The target was a protein containing an N-sulphoglucosamine sulphohydrolase C-terminal domain, from a Verrucomicrobiota bacterium, with this sequence: MEESTRAVVTSDGWKLCLRDQDFNELYNLKGDPIEAHNLYYTGTYDAVIARGRDEIHRWQETTDDHLKI

The starting binder was a 92-residue minibinder: SADELVAVRDPDGNGTALLFDPDGRVTRYQLTDRGPVPLTSYRAASYVLEESDDIVTLYMRRKSGRLRRLFRAYKSALSPEDLERLRAAAAQ

Backbone model:
């Protein structure tokens, strides 16, 4: 099955990609503009992930998007 | 087995690895100080390698034809052996 993705780039330069059937991604675009180093699973960026997740979930609520991410 | 591993690590030892098995399945791992942790496995219709002068990007082609990025790195962050493994995967 192919995955669905929702993504946000935060105002301070973080890119968060959430997926229903594939791994998630977090990038610091200021220090890693080619997105070579996925930081989602390092365990040290939970606050950044939470902010980005909240942004994505707010857009899901606004658009009646029920994707489970 | 004939599995092939390609890895990129940051200076702290975190990073990404792909394991290609002989029947075309690829597994993506998170690299940690306790060892690799499997995240997701795929069976792709094919792989596509995009190369510039200093960057490589590996995509898998899904059965629908859609490309999903699996791996992107500076060539300087890869061993010559790992770069050739990416090229070989895309040549299948």
């Amino acid at each position: 099955m192919e995955e669905s993705t929702r993504a946000v780039v935060t105002s301070d330069g973080w890119k968060l990609c959430l997926r229903d059937q594939d791994f998630n991604e977090l990038y610091n675009l200021k220090g890693d503009p080619i997105e070579a180093h996925n930081l989602y699973y390092t365990g040290t960026y939970d606050a950044v992930i939470a902010r980005g997740r909240d942004e994505i979930h707010r857009w899901q609520e606004t658009t009646d998007d029920h994707l489970k991410i | 087995s004939a599995d092939e591993l390609v890895a990129v690590r940051d200076p702290d030892g975190n990073g990404t690895a792909l394991l290609f098995d002989p029947d075309g399945r690829v597994t993506r791992y998170q690299l940690t100080d306790r060892g690799p942790v499997p995240l997701t496995s795929y069976r792709a219709a094919s792989y596509v390698l995009e190369e510039s002068d200093d960057i490589v990007t590996l995509y898998m082609r899904r059965k629908s034809g859609r490309l999903r990025r699996l791996f992107r790195a500076y060539k300087s962050a890869l061993s010559p052996e790992d770069l050739e493994r990416l090229r070989a995967a895309a040549a299948q």

The site lay mostly in the target's loops. It included an acidic patch (E2, E3, D22 and E25) near R19 and F23, and a stretch from I34 to T42 that offered both side chains and backbone groups. The binder met it mainly with residues on its strands. All structures and binding changes described here were calculated by a model, and none was measured. Each design was compared with the parent sequence, meaning the best one found up to that point.

The first mutation was R62K. On the binder's sixth strand, R62 formed a salt bridge with target E3, lay against E2 and hydrogen-bonded to the backbone of M1. Predicted binding was essentially unchanged, and the parent sequence was kept. Lysine reproduced these contacts, although binder S64 lost its backbone hydrogen bond to target E2. Either long, positive side chain appeared to serve here.

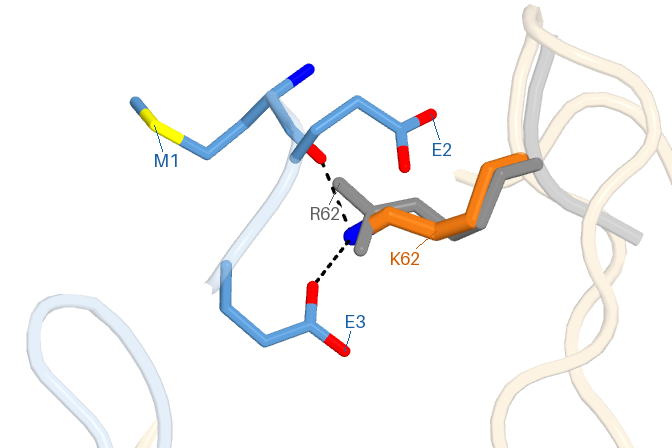
R62K is shown beside target M1, E2 and E3, with the old side chain in gray, the new one in orange and the target residues in blue. Dashes in these pictures mark polar contacts in a single prediction; the discussion ignores those that don't recur across predictions.

R72N shortened a seventh-strand side chain that rested on target I34. The calculation had no real preference, so arginine stayed. Asparagine hydrogen-bonded to the backbone of I34, perhaps making up for the lost packing.

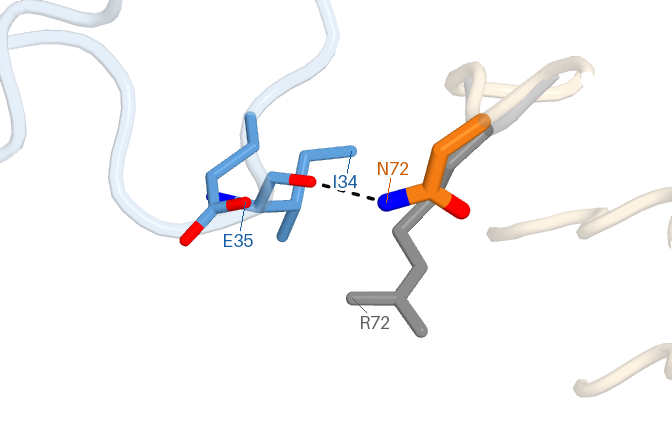
R72N is shown with target I34 and E35.

The next design combined R9Q and R68E. Binder R9, on the first strand, only grazed target H37. R68, on the seventh, formed salt bridges with target E3, D22 and E25 and lay against F23 and the like-charged R19. This design was a much poorer predicted binder, and the model could not place it with confidence. Glutamate facing the acidic patch was the likely cause, though the mutations were not tested separately.

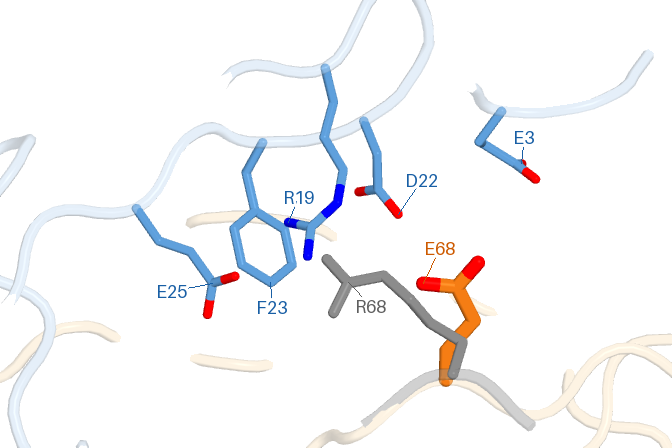
R68E is shown with target E3, R19, D22, F23 and E25.

D10A and T40E were made together. On the first strand, D10 brushed target H37, while fourth-strand T40 sat against target D22 and hydrogen-bonded to it and to the backbone of F23. The pair was disfavored by the calculation. No reliable pose emerged. Repulsion between the new glutamate and D22 was plausible, but D10A may also have contributed.

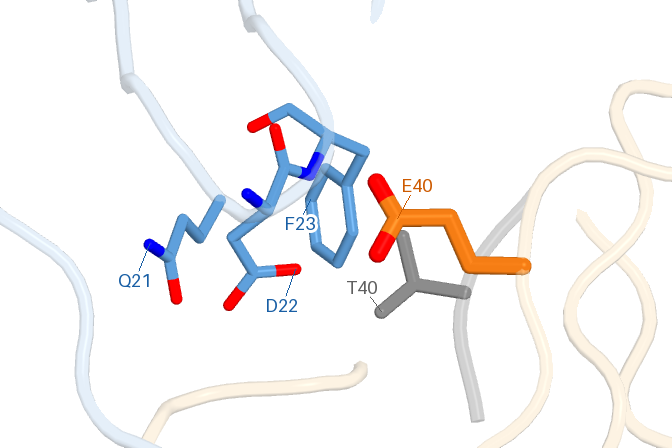
T40E is shown with target Q21, D22 and F23.

I55W and R68Y replaced a sixth-strand isoleucine touching target I34 and the arginine at the acidic patch. The design was predicted to bind more weakly, and its position on the target was uncertain. Tyrosine could not supply arginine's charge, and tryptophan may have been too bulky beside I34.

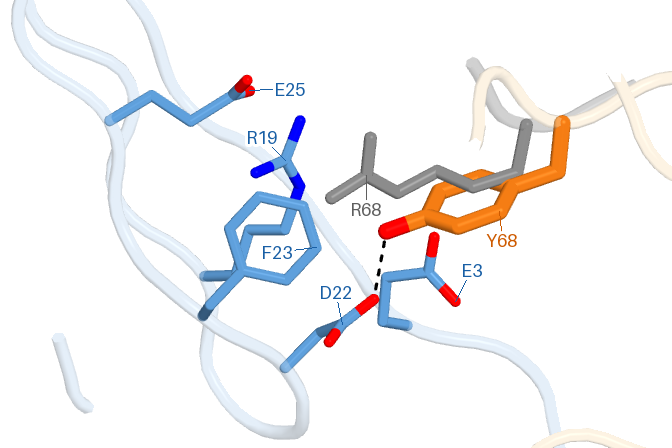
R68Y is shown with target E3, R19, D22, F23 and E25.

A44N altered a binder loop residue that had no consistent contact with the target. The result was a better predicted binder, which became the parent sequence. Asparagine made no steady contact either. Elsewhere, binder Q30 gained a hydrogen bond to the backbone of target N38, and binder R69 came near the like-charged target K15. These shifts did not clearly explain the gain.

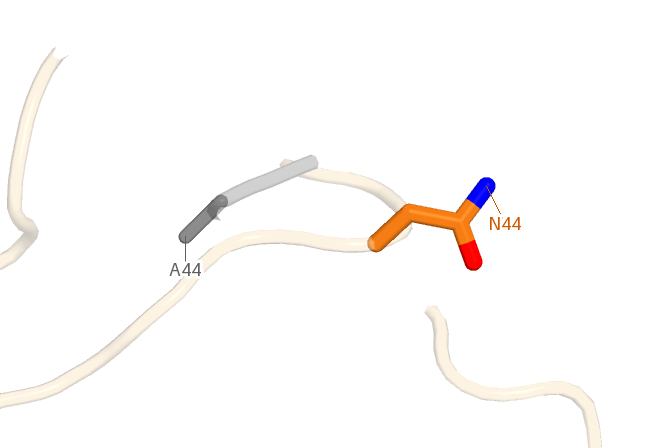
A44N is shown with the old binder overlaid on the new pose and no target residue near enough to draw.

Q30L changed the third-strand glutamine that now made this hydrogen bond and nestled against target N38 and Y41. The calculation disfavored it. Leucine kept the contact with Y41 but not with N38, and binder L39 lost its packing against target F23. A polar amide seemed to suit this spot better than a hydrocarbon of similar size.

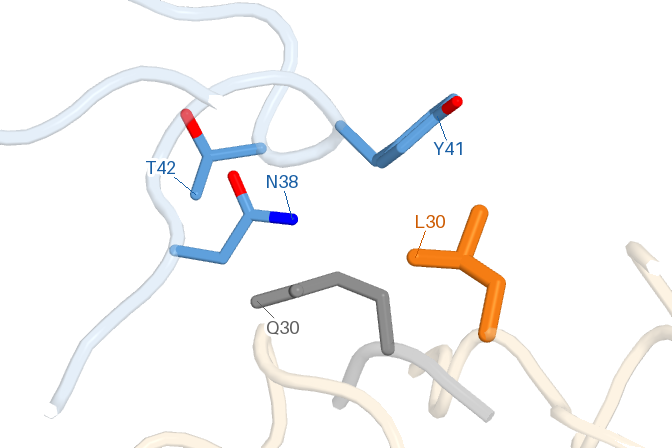
Q30L is shown with target N38, Y41 and T42.

R72Y put an aromatic ring in place of the arginine lying on target I34. Predicted binding became far weaker, with no dependable pose. Since asparagine had been tolerated, the lost charge was an unlikely explanation. The broad, rigid ring may have fitted poorly.

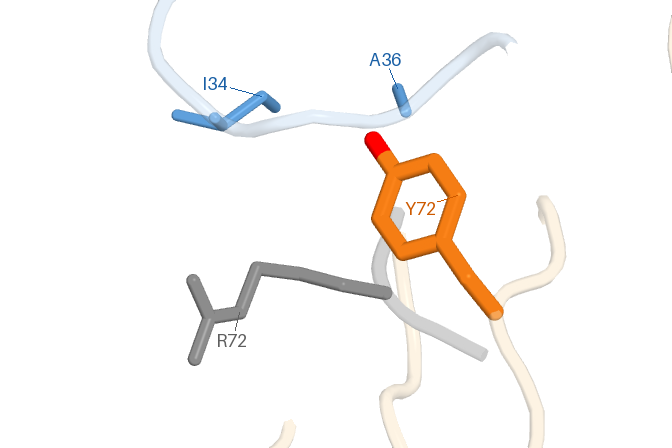
R72Y is shown with target I34 and A36.

Q30F again replaced the glutamine that touched target N38 and Y41. This design was strongly disfavored by the calculation. Phenylalanine lay against target Y41 and T42 but made no contact with N38. Like leucine, it could not hydrogen-bond, and its greater bulk may have accounted for the larger penalty.

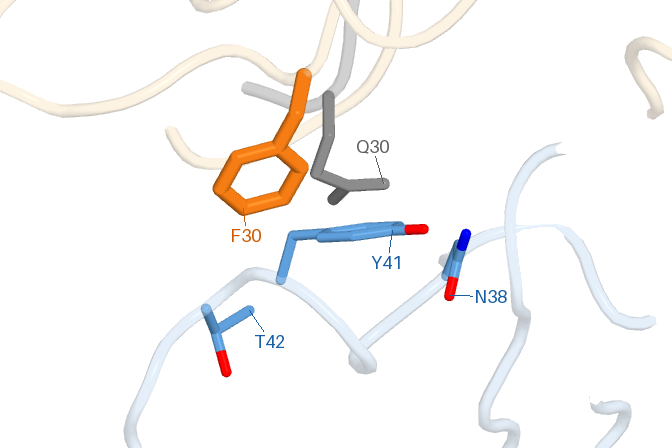
Q30F is shown with target N38, Y41 and T42.

T40R lengthened a residue that, in this parent sequence, only skimmed target D22 and F23. The design was predicted to bind about as well as before and was not retained. Arginine lay along D22 and hydrogen-bonded to the backbone of target Q21, but formed no salt bridge. Binder K63 and R66 gained backbone-mediated hydrogen bonds to target E2 and E3, while binder D10 lost contact with target H37. The gains and losses may have cancelled.

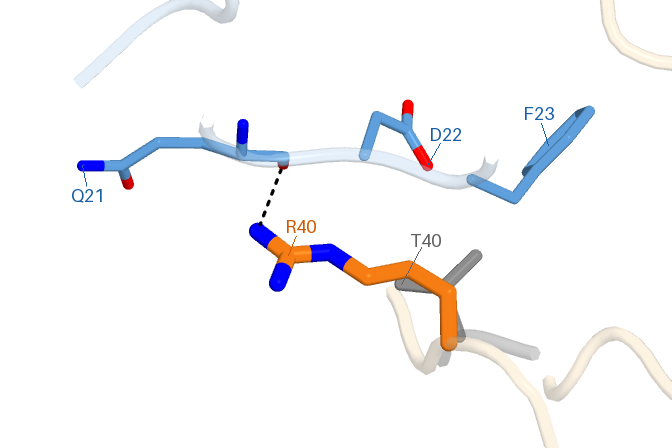
T40R is shown with target Q21, D22 and F23.

R28E and Q30E placed two acids on the third strand, where R28 had leaned on target F23 and Q30 on N38 and Y41. A much poorer predicted binder resulted, and the model found no convincing placement. Added negative charge probably suited this acidic target badly, although neither mutation could be blamed alone.

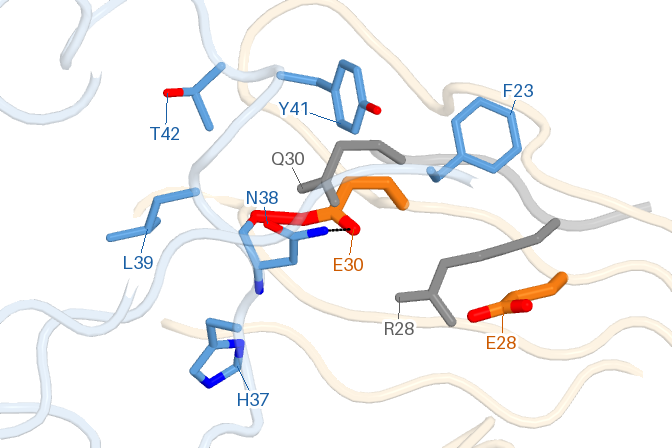
Q30E and R28E are shown with target F23, H37, N38, L39, Y41 and T42.

D10Y exchanged the aspartate beside target H37 for a large aromatic residue. The design was predicted to bind more tightly and became the parent sequence, now carrying A44N and D10Y. Tyrosine lay against H37 and hydrogen-bonded to the backbone of target A36, so its reach and its combination of ring and polar group probably helped. Binder Q30 lost its hydrogen bond to target N38, suggesting that this bond was not the whole reason glutamine had been preferred.

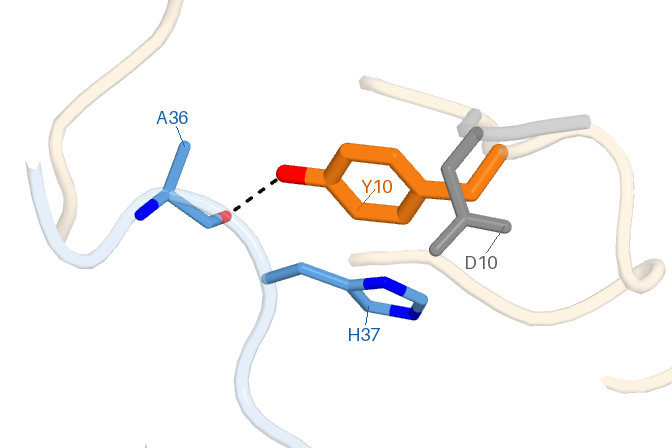
D10Y is shown with target A36 and H37.

S64A was paired with R68Q. Binder S64, in a loop, hydrogen-bonded to target E2 through both side chain and backbone, and R68 still bridged target E3, D22 and E25. The calculation strongly disfavored the pair. Alanine made no lasting contact, while glutamine touched E3 and hydrogen-bonded to D22 without forming salt bridges. A new salt bridge from binder R62 to D22 apparently could not offset the combined losses.

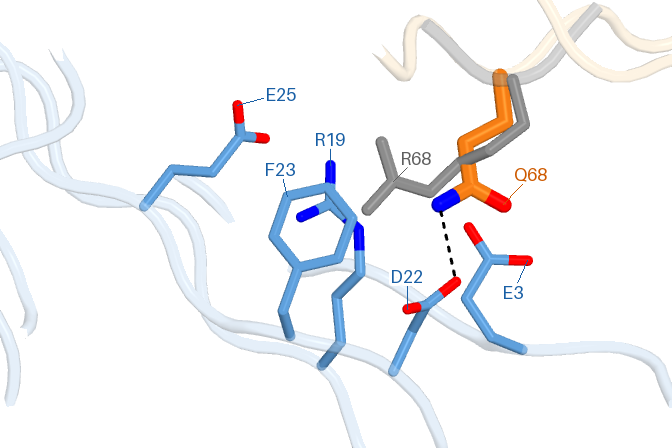
R68Q is shown with target E3, R19, D22, F23 and E25.

Y10L and L70A removed the tyrosine at target A36 and H37 and trimmed a seventh-strand leucine that just reached target F23. The design was predicted to bind much more weakly. Leucine at position 10 had no steady partner, whereas A70 still grazed F23. Other contacts rearranged, with binder D12 and N14 hydrogen-bonding to target H37 and N38, and binder Q30 leaving target Y41. Loss of the tyrosine was a likely cause, but L70A could also have disturbed the binder's own packing.

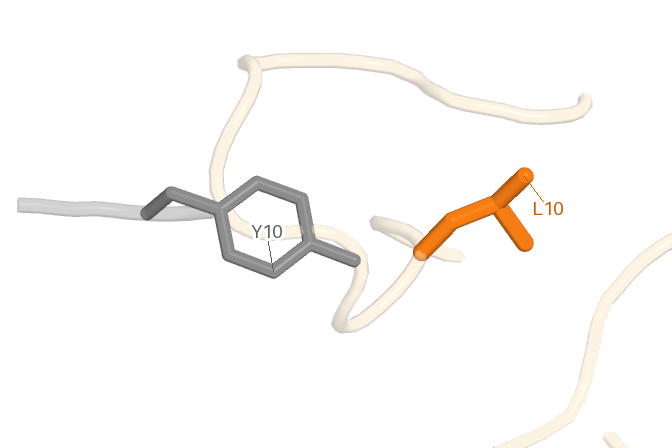
Y10L is shown with the old binder overlaid on the new pose and no target residue within drawing range.

R66E reversed the charge of a seventh-strand residue that formed salt bridges with target E2 and E3. It produced a far poorer predicted binder. Glutamate held no contact with the target, and binder R68 lost its salt bridge to target E25. Attraction had presumably turned into repulsion.

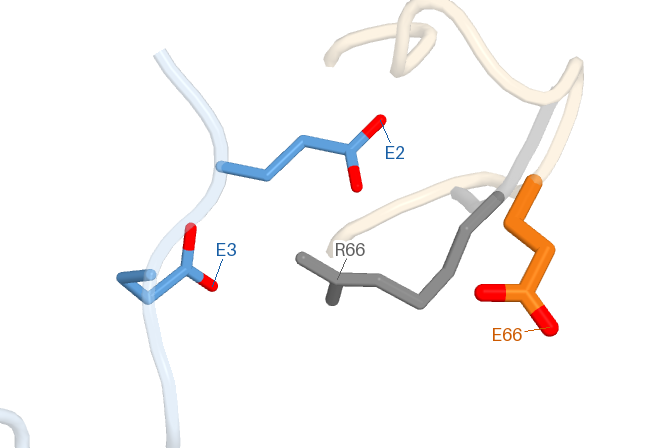
R66E is shown with target E2 and E3.

R66N and R68I together neutralized the binder arginines facing target E2, E3, D22 and E25. Predicted binding fell sharply, and no pose could be trusted. Neither replacement could pair with a carboxylate as arginine had, which probably left the acidic patch poorly matched.

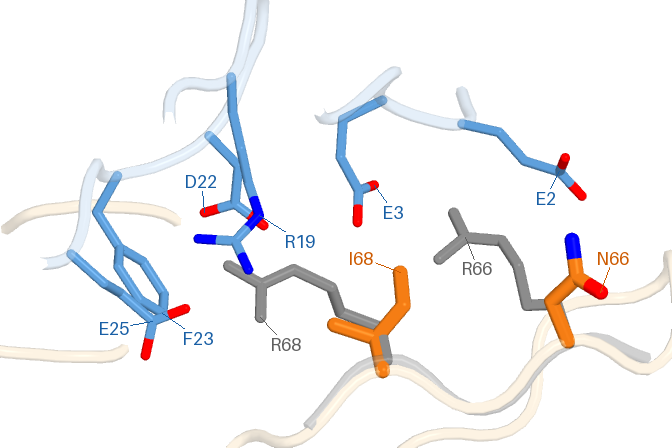
R68I and R66N are shown with target E2, E3, R19, D22, F23 and E25.

Y47L changed a fifth-strand residue with no regular target contact. The calculation rated it about level with the parent sequence, which was kept. Leucine also stayed clear of the target. Binder T40, R66 and R72 picked up hydrogen bonds, a reminder that extra contacts in a model need not improve predicted binding.

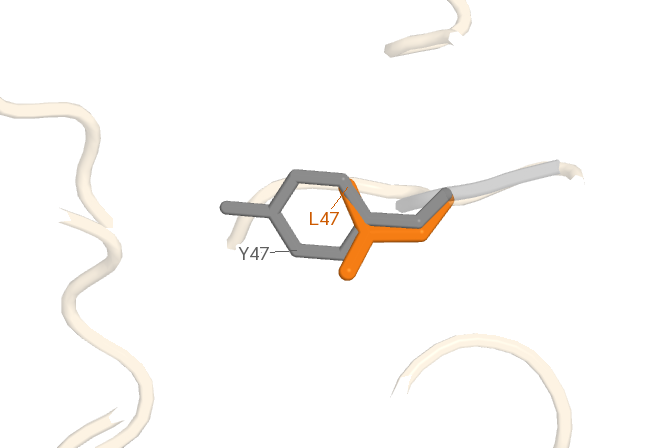
Y47L is shown, with no target residue close enough to appear.

E4G and T40I were introduced together. Binder E4 lay in a loop with no steady target contact, and T40 made only glancing contact with target D22 and F23. This design was favored by the calculation, and both mutations entered the parent sequence. Glycine made no steady contact, while isoleucine settled against D22. Arginine had also touched D22 without benefit, so contact alone was an incomplete explanation. Isoleucine's shape and preference for strands may have helped, as may the removal of a negative charge at position 4.

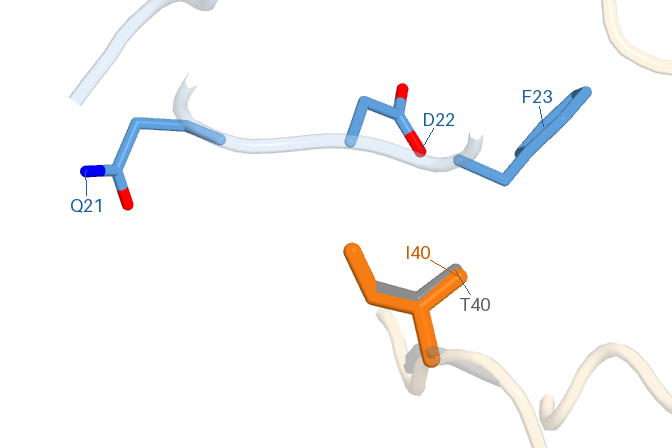
T40I is shown with target Q21, D22 and F23.

R66F substituted an aromatic ring for the arginine paired with target E2 and E3. The design was predicted to bind more weakly and was set aside. Phenylalanine found no stable partner, although binder K63 gained a backbone hydrogen bond to E2. The penalty was smaller than for glutamate in the earlier parent sequence, consistent with losing attraction without adding repulsion.

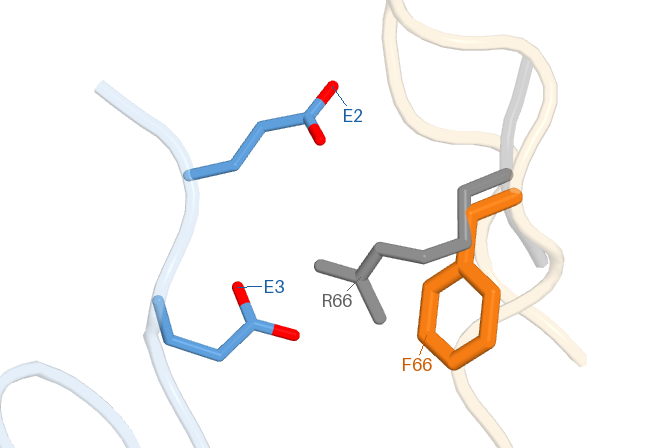
R66F is shown with target E2 and E3.

The best design overall carried E4G, D10Y, T40I and A44N. It was a far better predicted binder than the starting sequence, and its interface was modelled with confidence.

Its sequence was: SADGLVAVRYPDGNGTALLFDPDGRVTRYQLTDRGPVPLISYRNASYVLEESDDIVTLYMRRKSGRLRRLFRAYKSALSPEDLERLRAAAAQ

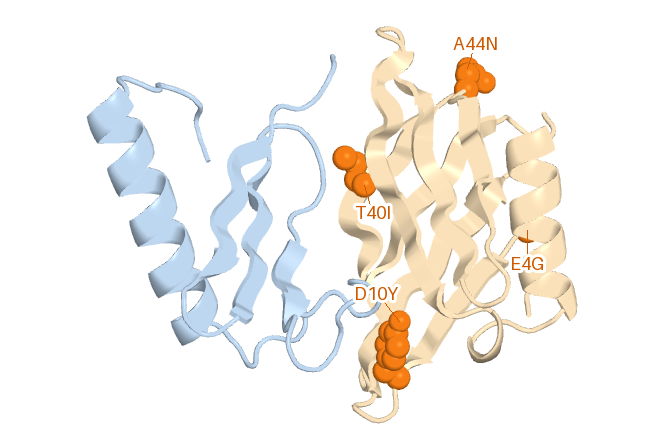
The final complex is shown with the target in pale blue, the binder in pale orange and the side chains that differ from the start as orange spheres.

Above all, the predictions favored long, positive side chains facing the target's acidic patch. Binder R66 paired with target E2 and E3, and binder R68 with E3, D22 and E25. Every design that replaced either was disfavored, although R68 was never changed alone. Binder position 62 accepted arginine or lysine, and nearby S64 supplied hydrogen bonds to target E2.

Along the target's I34 to T42 stretch, the calculation preferred tyrosine at binder position 10, against A36 and H37, and glutamine at position 30, against Y41. Binder I55, R72 and Y74 gathered around target I34, with asparagine also tolerated at 72. Isoleucine at binder position 40, beside target D22, was favored together with G4, and N44 helped for reasons the contacts did not reveal. The predictions argued against acids facing the acidic patch, neutral replacements for R66 or R68, leucine or phenylalanine at position 30, and tyrosine at position 72.